An antibody Fv against a DUF7352 domain-containing protein

The binder covers a patch of loops and adjoining strands on a DUF7352 domain-containing protein from Actinomycetes. An acidic loop near the target's N terminus lies beside a group of aliphatic and aromatic side chains. The light chain (LC) sits over that loop and reaches into the hydrophobic group, while the heavy chain (HC) mostly covers the neighbouring loops.

Target sequence: MTRAIHRYEVPVDDCWHAVDLTGEIVHVDSRSMHTVEIWAIHGPGEPTRRGFRVYGTGHPIPDDAIHVGTAIPPGGQLVWHLLELPETT

Starting Fv: VH: EVQLVQSGAEVKKPGSSVKVSCKASGGNFRDYTVSWVRQAPGQGLEWMGGIIPIYDTTNYAQKFQGRVTITADESTSTAYMELSSLRSEDTAVYYCARHNFGDYKNPTASWGQGTLVTVSS VL: NFMLTQPHSVSESPGKTVTISCTRSSGSKEGHSVYWYQQRPGSAPTTVIYRYNKRPSGVPDRFSGSIDSSSNSASLTISGLKTEDEADYYCQSSLAFGLYLVFGGGTKLTVL

Predicted complex (target, then binder):
């Protein structure tokens, strides 16, 4: 099967969101204040269920969170950070 | 626990403006958003806009864009909502609400007591 | 942008269980951060559920919330209904940490 870059969405809220991915995340951006977008390589193989949450600058983050990307939505005054976390407890 | 106290009821003439205050106590000012929501008699809750004071960032519902101004004064923990060019259909109870995202144990919305604004000739 | 739809009214007897639905419009991308508010006549709303299934301190455990991502809906469930539960109930989606709120139209709960 050929590979392609697919787009996924993560709402900007106070919750974790699962995304099923087969490949590497290559870009994180935001075209609205309430959604962060992930672009990832989609290819053959079993998807892995991964969990993400958006944080604003200054918000506390869990010690085991891993930064994935940062997006600046239109208007330029907000900065959203996408972090990957283990499955929520 | 956050307590929100709003300014008192007002009677206004059409075409004038009203400015309602919302003073917060408790909680961390950097971690919350103040929202303004109104309720006309017998109607549901209608979001007007909000502000994140630490980011000095506002967002307004399209219906109110151009007539509403929301501000905050961090030194007094007070948010303000000003609605201009008042019409009779603006008669409503105006609420402020605060989401405290920094309180992981109880990151809830707290509501002010409401401010009745009556617009009549 | 999206809308939240609630039934206009529901009724049930004391001691029974009621579920109030909150359905997001089709075509929107939804978050899971749904808040539920109780409003008694003449009073300000109070929060009974935050982040779709969590209760603030002081809210009885007979109030519970859930989501169903496959149907784009959230639900408030009240078990062991009491007459004091008679009120209007609103769901609300909170996005961008509260810089964008969407309210449901409200549900009048009658306890008969």

All the complexes described here are computed models, and the binding outcomes are predictions drawn from them, not measurements. Numbering is sequential along each chain. Binder residues are marked HC or LC, and unmarked residues belong to the target. Each mutant is made from, and compared with, the working design, meaning the best one so far.

The first mutant combines HC Pro107 to Arg in CDR-H3 with LC Tyr100 to Leu in CDR-L3. Neither original residue has a steady contact with the target. Predicted binding is stronger, and both mutations enter the working design. LC Leu100 now lies against His34, while HC Arg107 finds no lasting partner. Elsewhere, HC Phe101 moves from Asp14 to His59 and HC Asp103 gains a salt bridge to Arg53. Removing the proline may let CDR-H3 settle differently, but the two mutations cannot be credited separately.

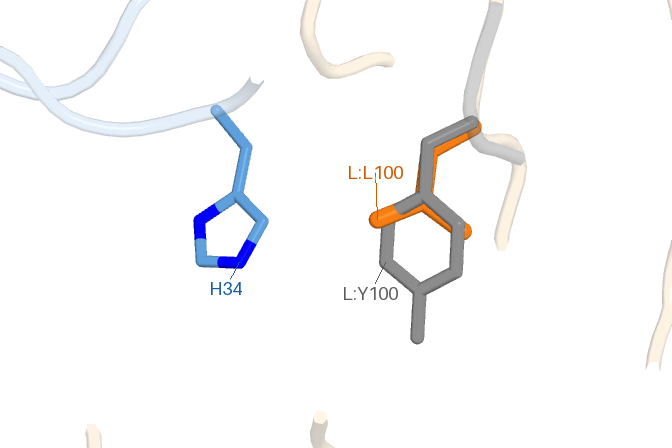
LC Tyr100 to Leu beside His34, with the old side chain in gray, the new one in orange and the target in blue. Each close-up shows one of several predicted models, with close polar atoms joined by dashes; some don't hold up in repeat predictions, and the text doesn't count them.

Next come LC His32 to Lys in CDR-L1 and LC Phe97 to Met in CDR-L3. The histidine rests on Pro11, and the phenylalanine on Val12, Asp13 and Trp80. Predicted affinity rises, and both are carried forward. LC Lys32 lies along Cys15 and His17, hydrogen bonds to the backbone of Trp16, and uses its own backbone to bond to Asp13. LC Met97 touches Val12, Val54, Tyr55, His59 and Trp80. HC Phe101 returns to Asp14 and the Arg53 salt bridge is lost. From this mutant alone, either new side chain could explain the gain.

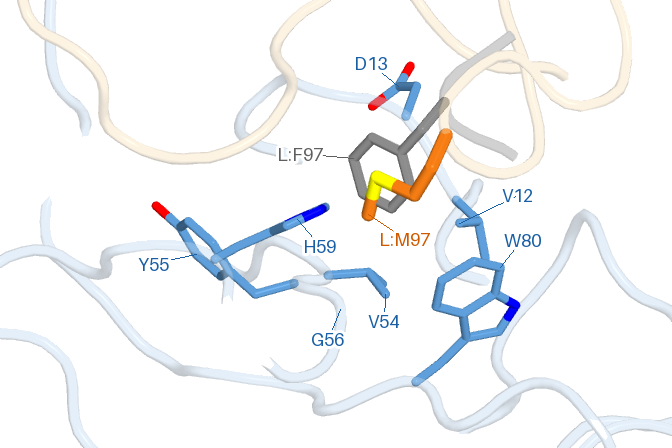
LC Phe97 to Met among Val12, Asp13, Val54, Tyr55, His59 and Trp80.

HC Asn59 to Pro in CDR-H2 is paired with HC Asp103 to Ala. The asparagine touches Met33, while the aspartate at this stage shares a backbone hydrogen bond with Pro60 and contacts Ile61 and Pro62. The modelled interaction gets much weaker, and the pair is dropped. The proline has no steady contact, the alanine only grazes the target, and HC Tyr55 and HC Thr57 lose their holds on Thr57 and Leu78, respectively. Proline may distort CDR-H2, although the alanine could also contribute.

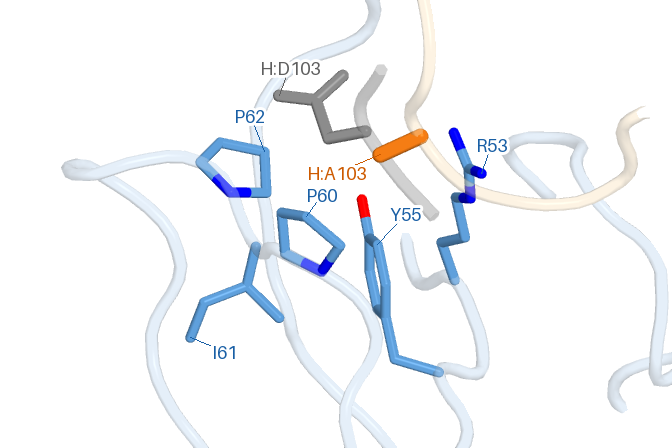
HC Asp103 to Ala with Arg53, Tyr55, Pro60, Ile61 and Pro62.

LC Met97 to Phe restores the starting residue where methionine lies among Val12, Val54, Tyr55, His59 and Trp80. The reversion is predicted to be beneficial and is kept. The ring contacts Val12, Asp13, Asp14, His59 and Trp80, and HC Phe101 goes back to His59. A rigid aromatic group probably suits this site better than a flexible thioether. The working design now differs from the first mutant only by LC His32 to Lys, so the lysine accounts for the gain it earlier shared with methionine.

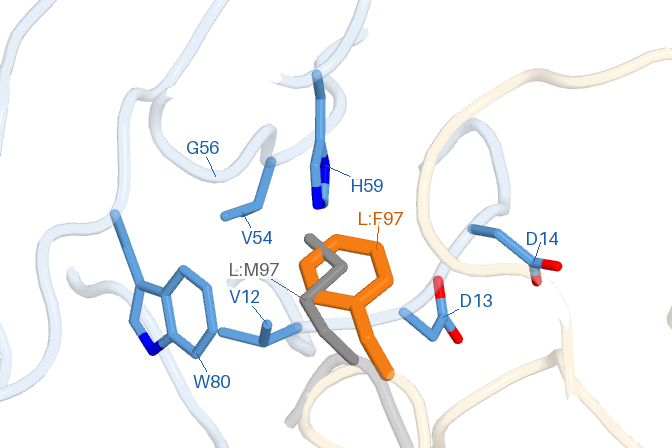
LC Met97 to Phe among Val12, Asp13, Asp14, His59 and Trp80.

HC Thr57 to Val replaces a hydroxyl with a methyl on a CDR-H2 residue that leans on Leu78. The mutation is predicted to be neutral, so threonine stays. Valine keeps the Leu78 contact and adds Gln77, which suggests that the hydroxyl matters little here.

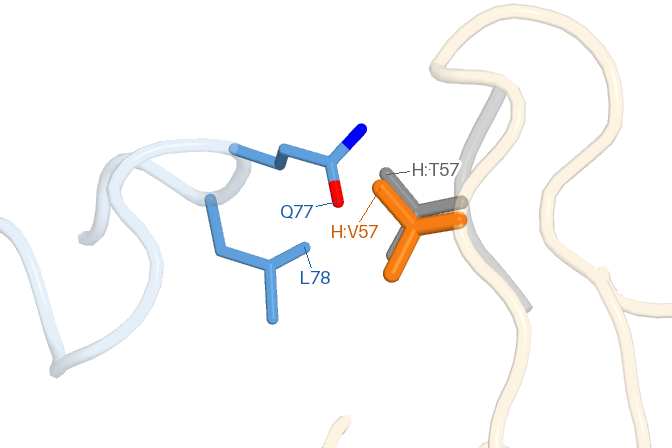
HC Thr57 to Val next to Gln77 and Leu78.

Another mutant carries HC Tyr55 to Leu and LC Ser28 to Ile. The tyrosine hydrogen bonds to the backbone of Thr57 and touches Leu78, while the serine just brushes Glu9 and Thr35. Predicted affinity falls sharply, and neither is kept. The binder can no longer be placed reliably, so new contacts cannot be read. Leucine's inability to make the tyrosine's hydrogen bond is a plausible cause, though the bulkier isoleucine is not excluded.

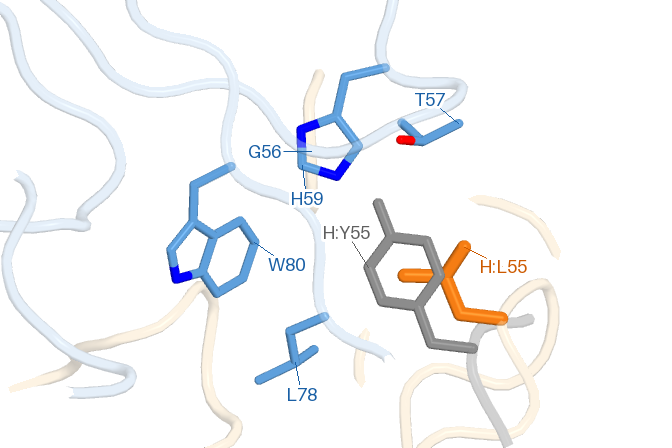
HC Tyr55 to Leu with Gly56, Thr57, His59, Leu78 and Trp80.

HC Thr33 to Ala, in CDR-H1, comes with LC Glu30 to Ile, in CDR-L1. The threonine has no steady target contact, and the glutamate only skims Pro11 and His17. The predicted effect is strongly negative, and the working design stands. Neither new residue engages the target. CDR-H3 gains hydrogen bonds to Asp14, but LC Ser33 and LC Arg51 lose theirs, and HC Tyr104 leaves Pro60. The damage seems indirect, perhaps through altered loop positions.

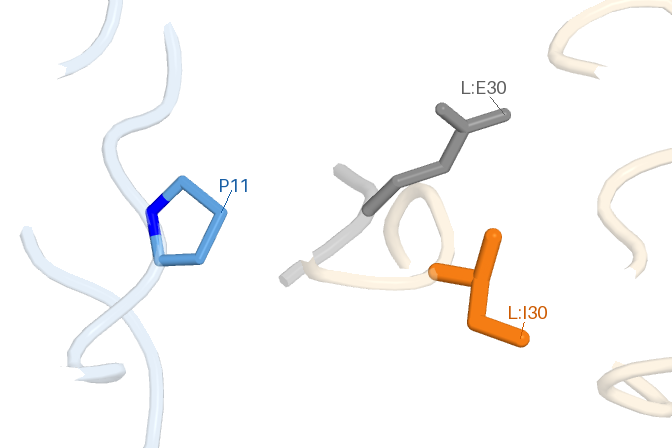
LC Glu30 to Ile near Pro11.

Within CDR-H3, HC His99 to Arg is combined with HC Tyr104 to Asp. The histidine has no persistent partner on the target, and the tyrosine lies against Pro60. Predicted binding is weaker, so both are set aside. The arginine makes no steady contact either, and the aspartate scarcely reaches Arg53. LC contacts with Asp14 and Cys15 also go, including the hydrogen bond from LC Ser33. Aromatic rings stack well on proline, and losing that packing may be part of the cost.

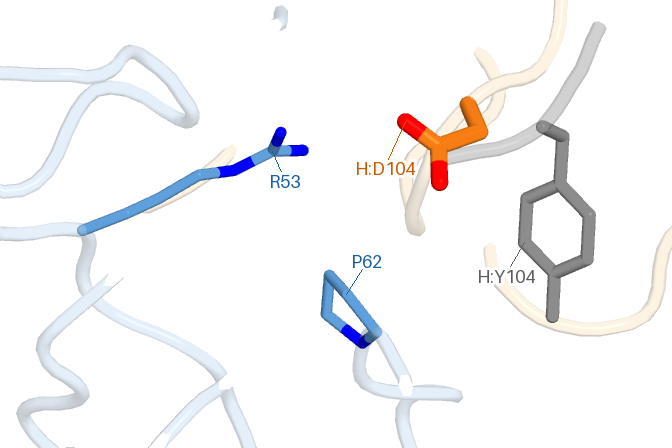
HC Tyr104 to Asp near Arg53 and Pro62, with the old binder laid onto the new pose.

In CDR-L1, LC Lys29 to Tyr accompanies LC Ser33 to His. The lysine contacts Glu9 and Pro11, with a hydrogen bond from its backbone to Glu9. The serine bonds to Asp13 through its backbone and to Asp14 through its hydroxyl. The pair is predicted to be highly deleterious and is discarded. No dependable binding geometry emerges. Histidine may be too large for the serine's place, and tyrosine removes a positive charge beside Glu9.

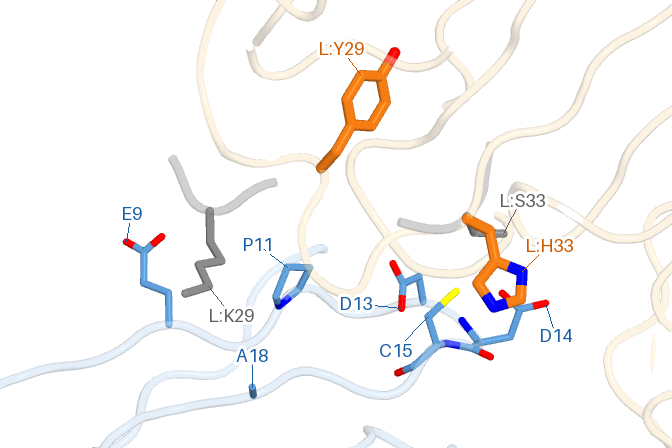
LC Ser33 to His and LC Lys29 to Tyr near Glu9, Pro11, Asp13 and Asp14, with the mutant laid onto the earlier pose.

HC Asn59 to Ala and LC Lys32 to Thr alter the residue touching Met33 and the one spanning Asp13, Cys15, Trp16 and His17. The modelled interaction gets far weaker, and neither mutation is adopted. The model gives no trustworthy placement. Threonine is probably too short to reproduce the lysine's contacts, although the asparagine may matter too, since both mutants that replace it fare badly.

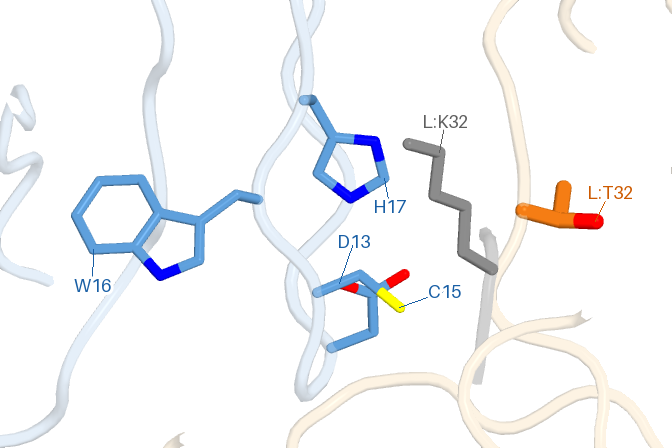
LC Lys32 to Thr with Asp13, Cys15, Trp16 and His17.

LC Ser33 to Thr is then tried with LC Ala96 to Leu. The serine holds Asp13 and Asp14, and the alanine, in CDR-L3, pairs backbone to backbone with Val12 while touching Met33. Predicted affinity falls steeply, leaving the working design as it is. The complex is too uncertain to assign contacts. Both mutations add bulk where the binder's backbone comes close to the target, so crowding is a reasonable guess.

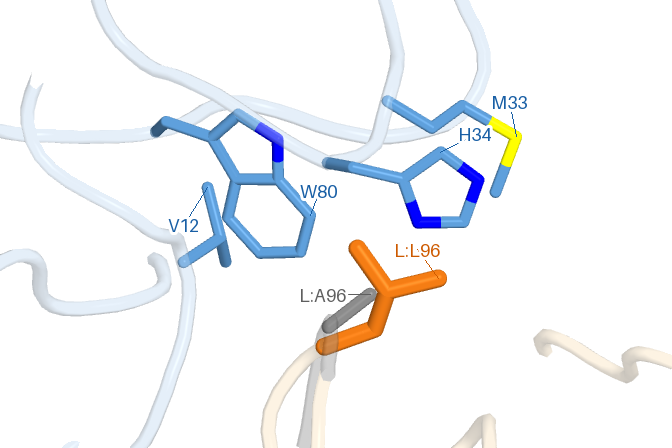
LC Ala96 to Leu with Val12, Met33, His34 and Trp80.

HC Asp103 to His changes a residue that, in the current working design, forms a salt bridge with Arg53. The predicted effect is negative, and aspartate is retained. Histidine makes no steady contact, and neighbouring HC Tyr104 loses Pro60. The carboxylate probably both pairs with the arginine and helps position the loop, which is consistent with the earlier mutant carrying alanine here.

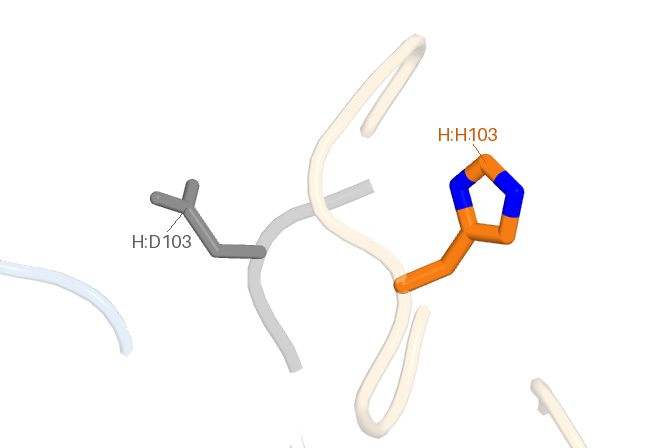
HC Asp103 to His, with the old binder laid onto the new pose and no target residue near enough to draw.

HC Thr57 to Ser is joined by LC Ser94 to Arg in CDR-L3. The threonine contacts Leu78, and the serine lightly touches Asp13. Predicted binding is much weaker, and the mutant is rejected. HC Ser57 still meets Leu78, and LC Arg94 gains a salt bridge to Asp14, but the backbone of LC Ser33 loses its bond to Asp13. The arginine is the likelier culprit, perhaps disturbing the fit on the acidic loop despite its complementary charge, though it is not tested alone.

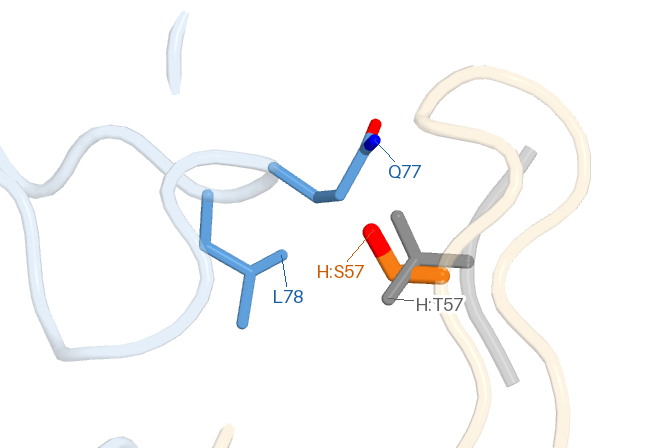
HC Thr57 to Ser next to Gln77 and Leu78.

HC Gly102 to Thr adds a side chain where CDR-H3 makes only glancing contact with His59. Predicted affinity is essentially unchanged, and glycine remains. The threonine rests on Pro60, so there appears to be room here, but little to gain from filling it this way.

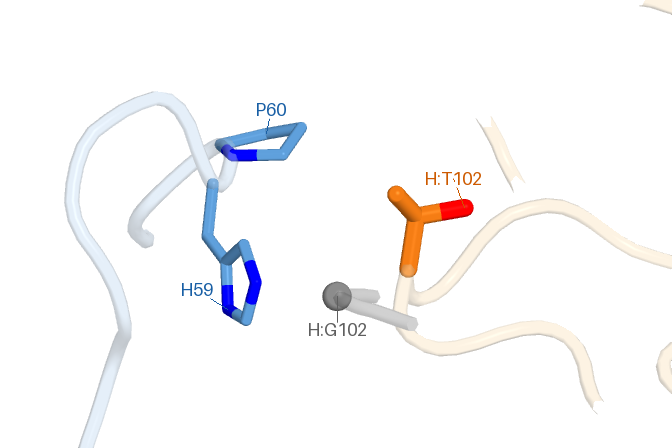
HC Gly102 to Thr beside His59 and Pro60.

LC Lys29 to Glu reverses the charge of the residue on Glu9 and Pro11, while LC Tyr52 to Leu replaces the CDR-L2 ring on Cys15. Together they are predicted to be strongly deleterious and are not kept. The binder has no reliable pose. Repulsion from Glu9 is plausible, and both replacements of this lysine remove its positive charge, but each comes with a second mutation that could be responsible.

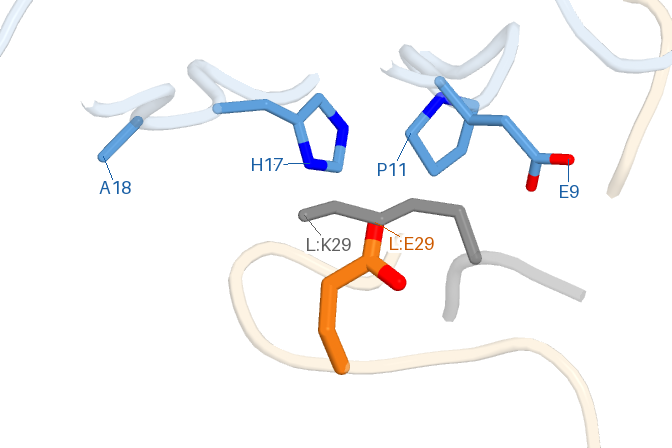
LC Lys29 to Glu near Glu9, Pro11, His17 and Ala18, with the mutant laid onto the earlier pose.

LC Ala96 to Leu is now made alone, at the residue that bonds to the Val12 backbone and touches Met33. The modelled interaction gets much weaker, so alanine stays. Leucine preserves that bond and contacts Val12, Met33 and His34. However, LC Lys32 and LC Ser33 both lose their backbone bonds to Asp13, and HC Asn59 leaves Met33. The extra bulk seems to shift CDR-L1 on the acidic loop. It could also explain the earlier double mutant, leaving the effect of LC Ser33 to Thr unknown.

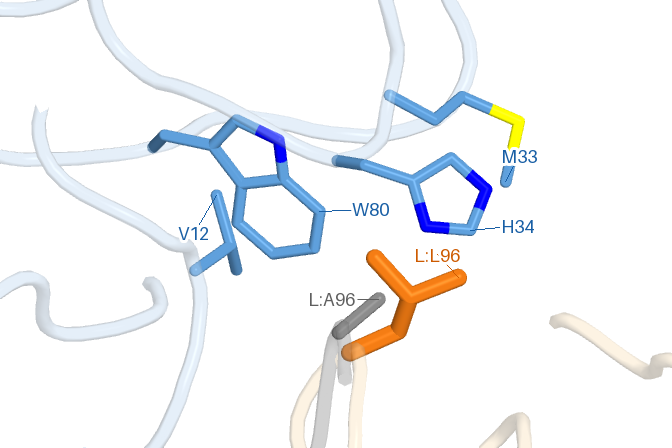
LC Ala96 to Leu among Val12, Met33, His34 and Trp80.

LC Glu30 to Asp shortens a side chain that only brushes Pro11 and His17, while keeping its charge. Predicted affinity falls a long way, and glutamate is retained. The aspartate hydrogen bonds to His17, and HC Tyr104 and LC Tyr35 gain contacts. But LC Lys32 loses His17, and both it and LC Ser33 lose their backbone bonds to Asp13. The mutant with isoleucine here also loses bonds to the acidic loop, so glutamate may help maintain the shape of CDR-L1.

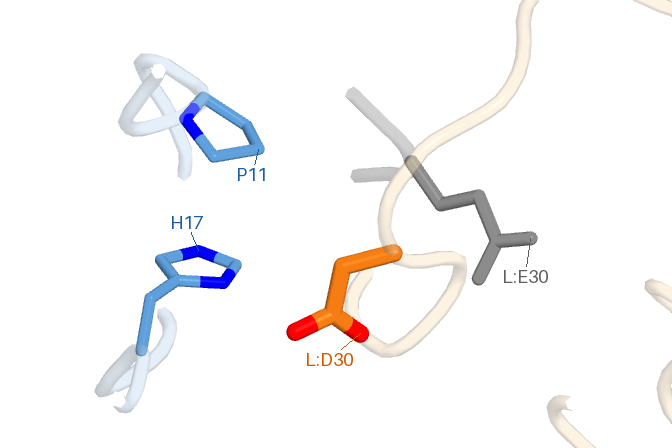
LC Glu30 to Asp near Pro11 and His17.

HC Phe101 to Tyr is paired with LC Leu99 to Val. The phenylalanine lies on His59 and the leucine on Leu78. The predicted effect is large and negative, and neither is taken forward. No credible pose is available to explain it. The added hydroxyl might be hard to accommodate, or valine might fall short of Leu78.

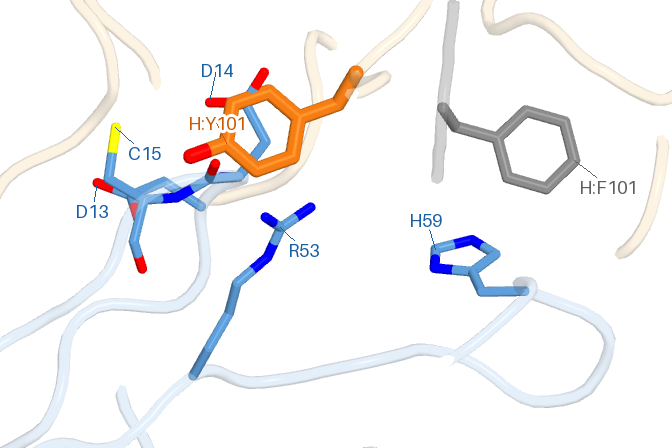
HC Phe101 to Tyr near Asp13, Asp14, Cys15, Arg53 and His59, with the mutant laid onto the earlier pose.

The best design overall is the fourth mutant, which differs from the start by HC Pro107 to Arg, LC His32 to Lys and LC Tyr100 to Leu. Its predicted binding is far stronger than that of the starting Fv, and its interface is modelled with confidence.

Final Fv: VH: EVQLVQSGAEVKKPGSSVKVSCKASGGNFRDYTVSWVRQAPGQGLEWMGGIIPIYDTTNYAQKFQGRVTITADESTSTAYMELSSLRSEDTAVYYCARHNFGDYKNRTASWGQGTLVTVSS VL: NFMLTQPHSVSESPGKTVTISCTRSSGSKEGKSVYWYQQRPGSAPTTVIYRYNKRPSGVPDRFSGSIDSSSNSASLTISGLKTEDEADYYCQSSLAFGLLLVFGGGTKLTVL

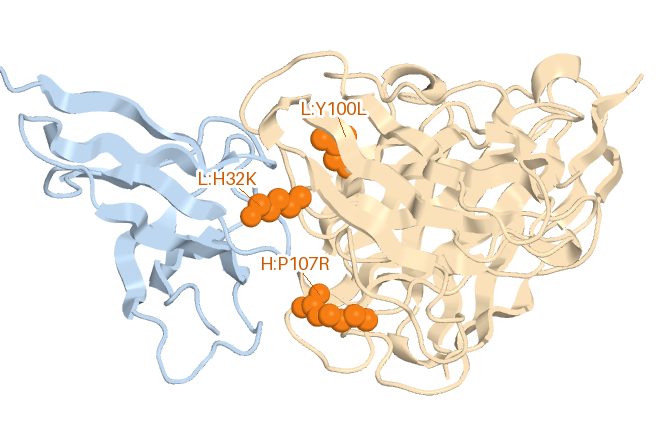
The whole final complex, with the target in pale blue, the binder in pale orange and side chains that differ from the start as orange spheres.

Above all, the predictions favor a close fit to the target's loop from Val12 to Trp16. That means a long lysine at LC 32, a small alanine at LC 96, and phenylalanine over methionine at LC 97, against Val12, His59 and Trp80. Serine at LC 33 supplies hydrogen bonds to Asp13 and Asp14 that repeatedly go missing when predicted binding weakens, and glutamate is preferred at LC 30 despite its slight contact.

Around that core, the predictions favor aspartate at HC 103 opposite Arg53 and, as a pair, HC Arg107 and LC Leu100. Evidence from double mutants supports, less firmly, keeping the aromatics HC Tyr55, HC Phe101, HC Tyr104 and LC Tyr52, along with HC Asn59, LC Lys29 and LC Leu99. Valine at HC 57 and threonine at HC 102 are tolerated without predicted gain. The changes to avoid are added bulk at LC 96, probably also at LC 33 and LC 94, and any new contact, even a salt bridge, that comes at the cost of the binder's backbone hydrogen bonds to Asp13.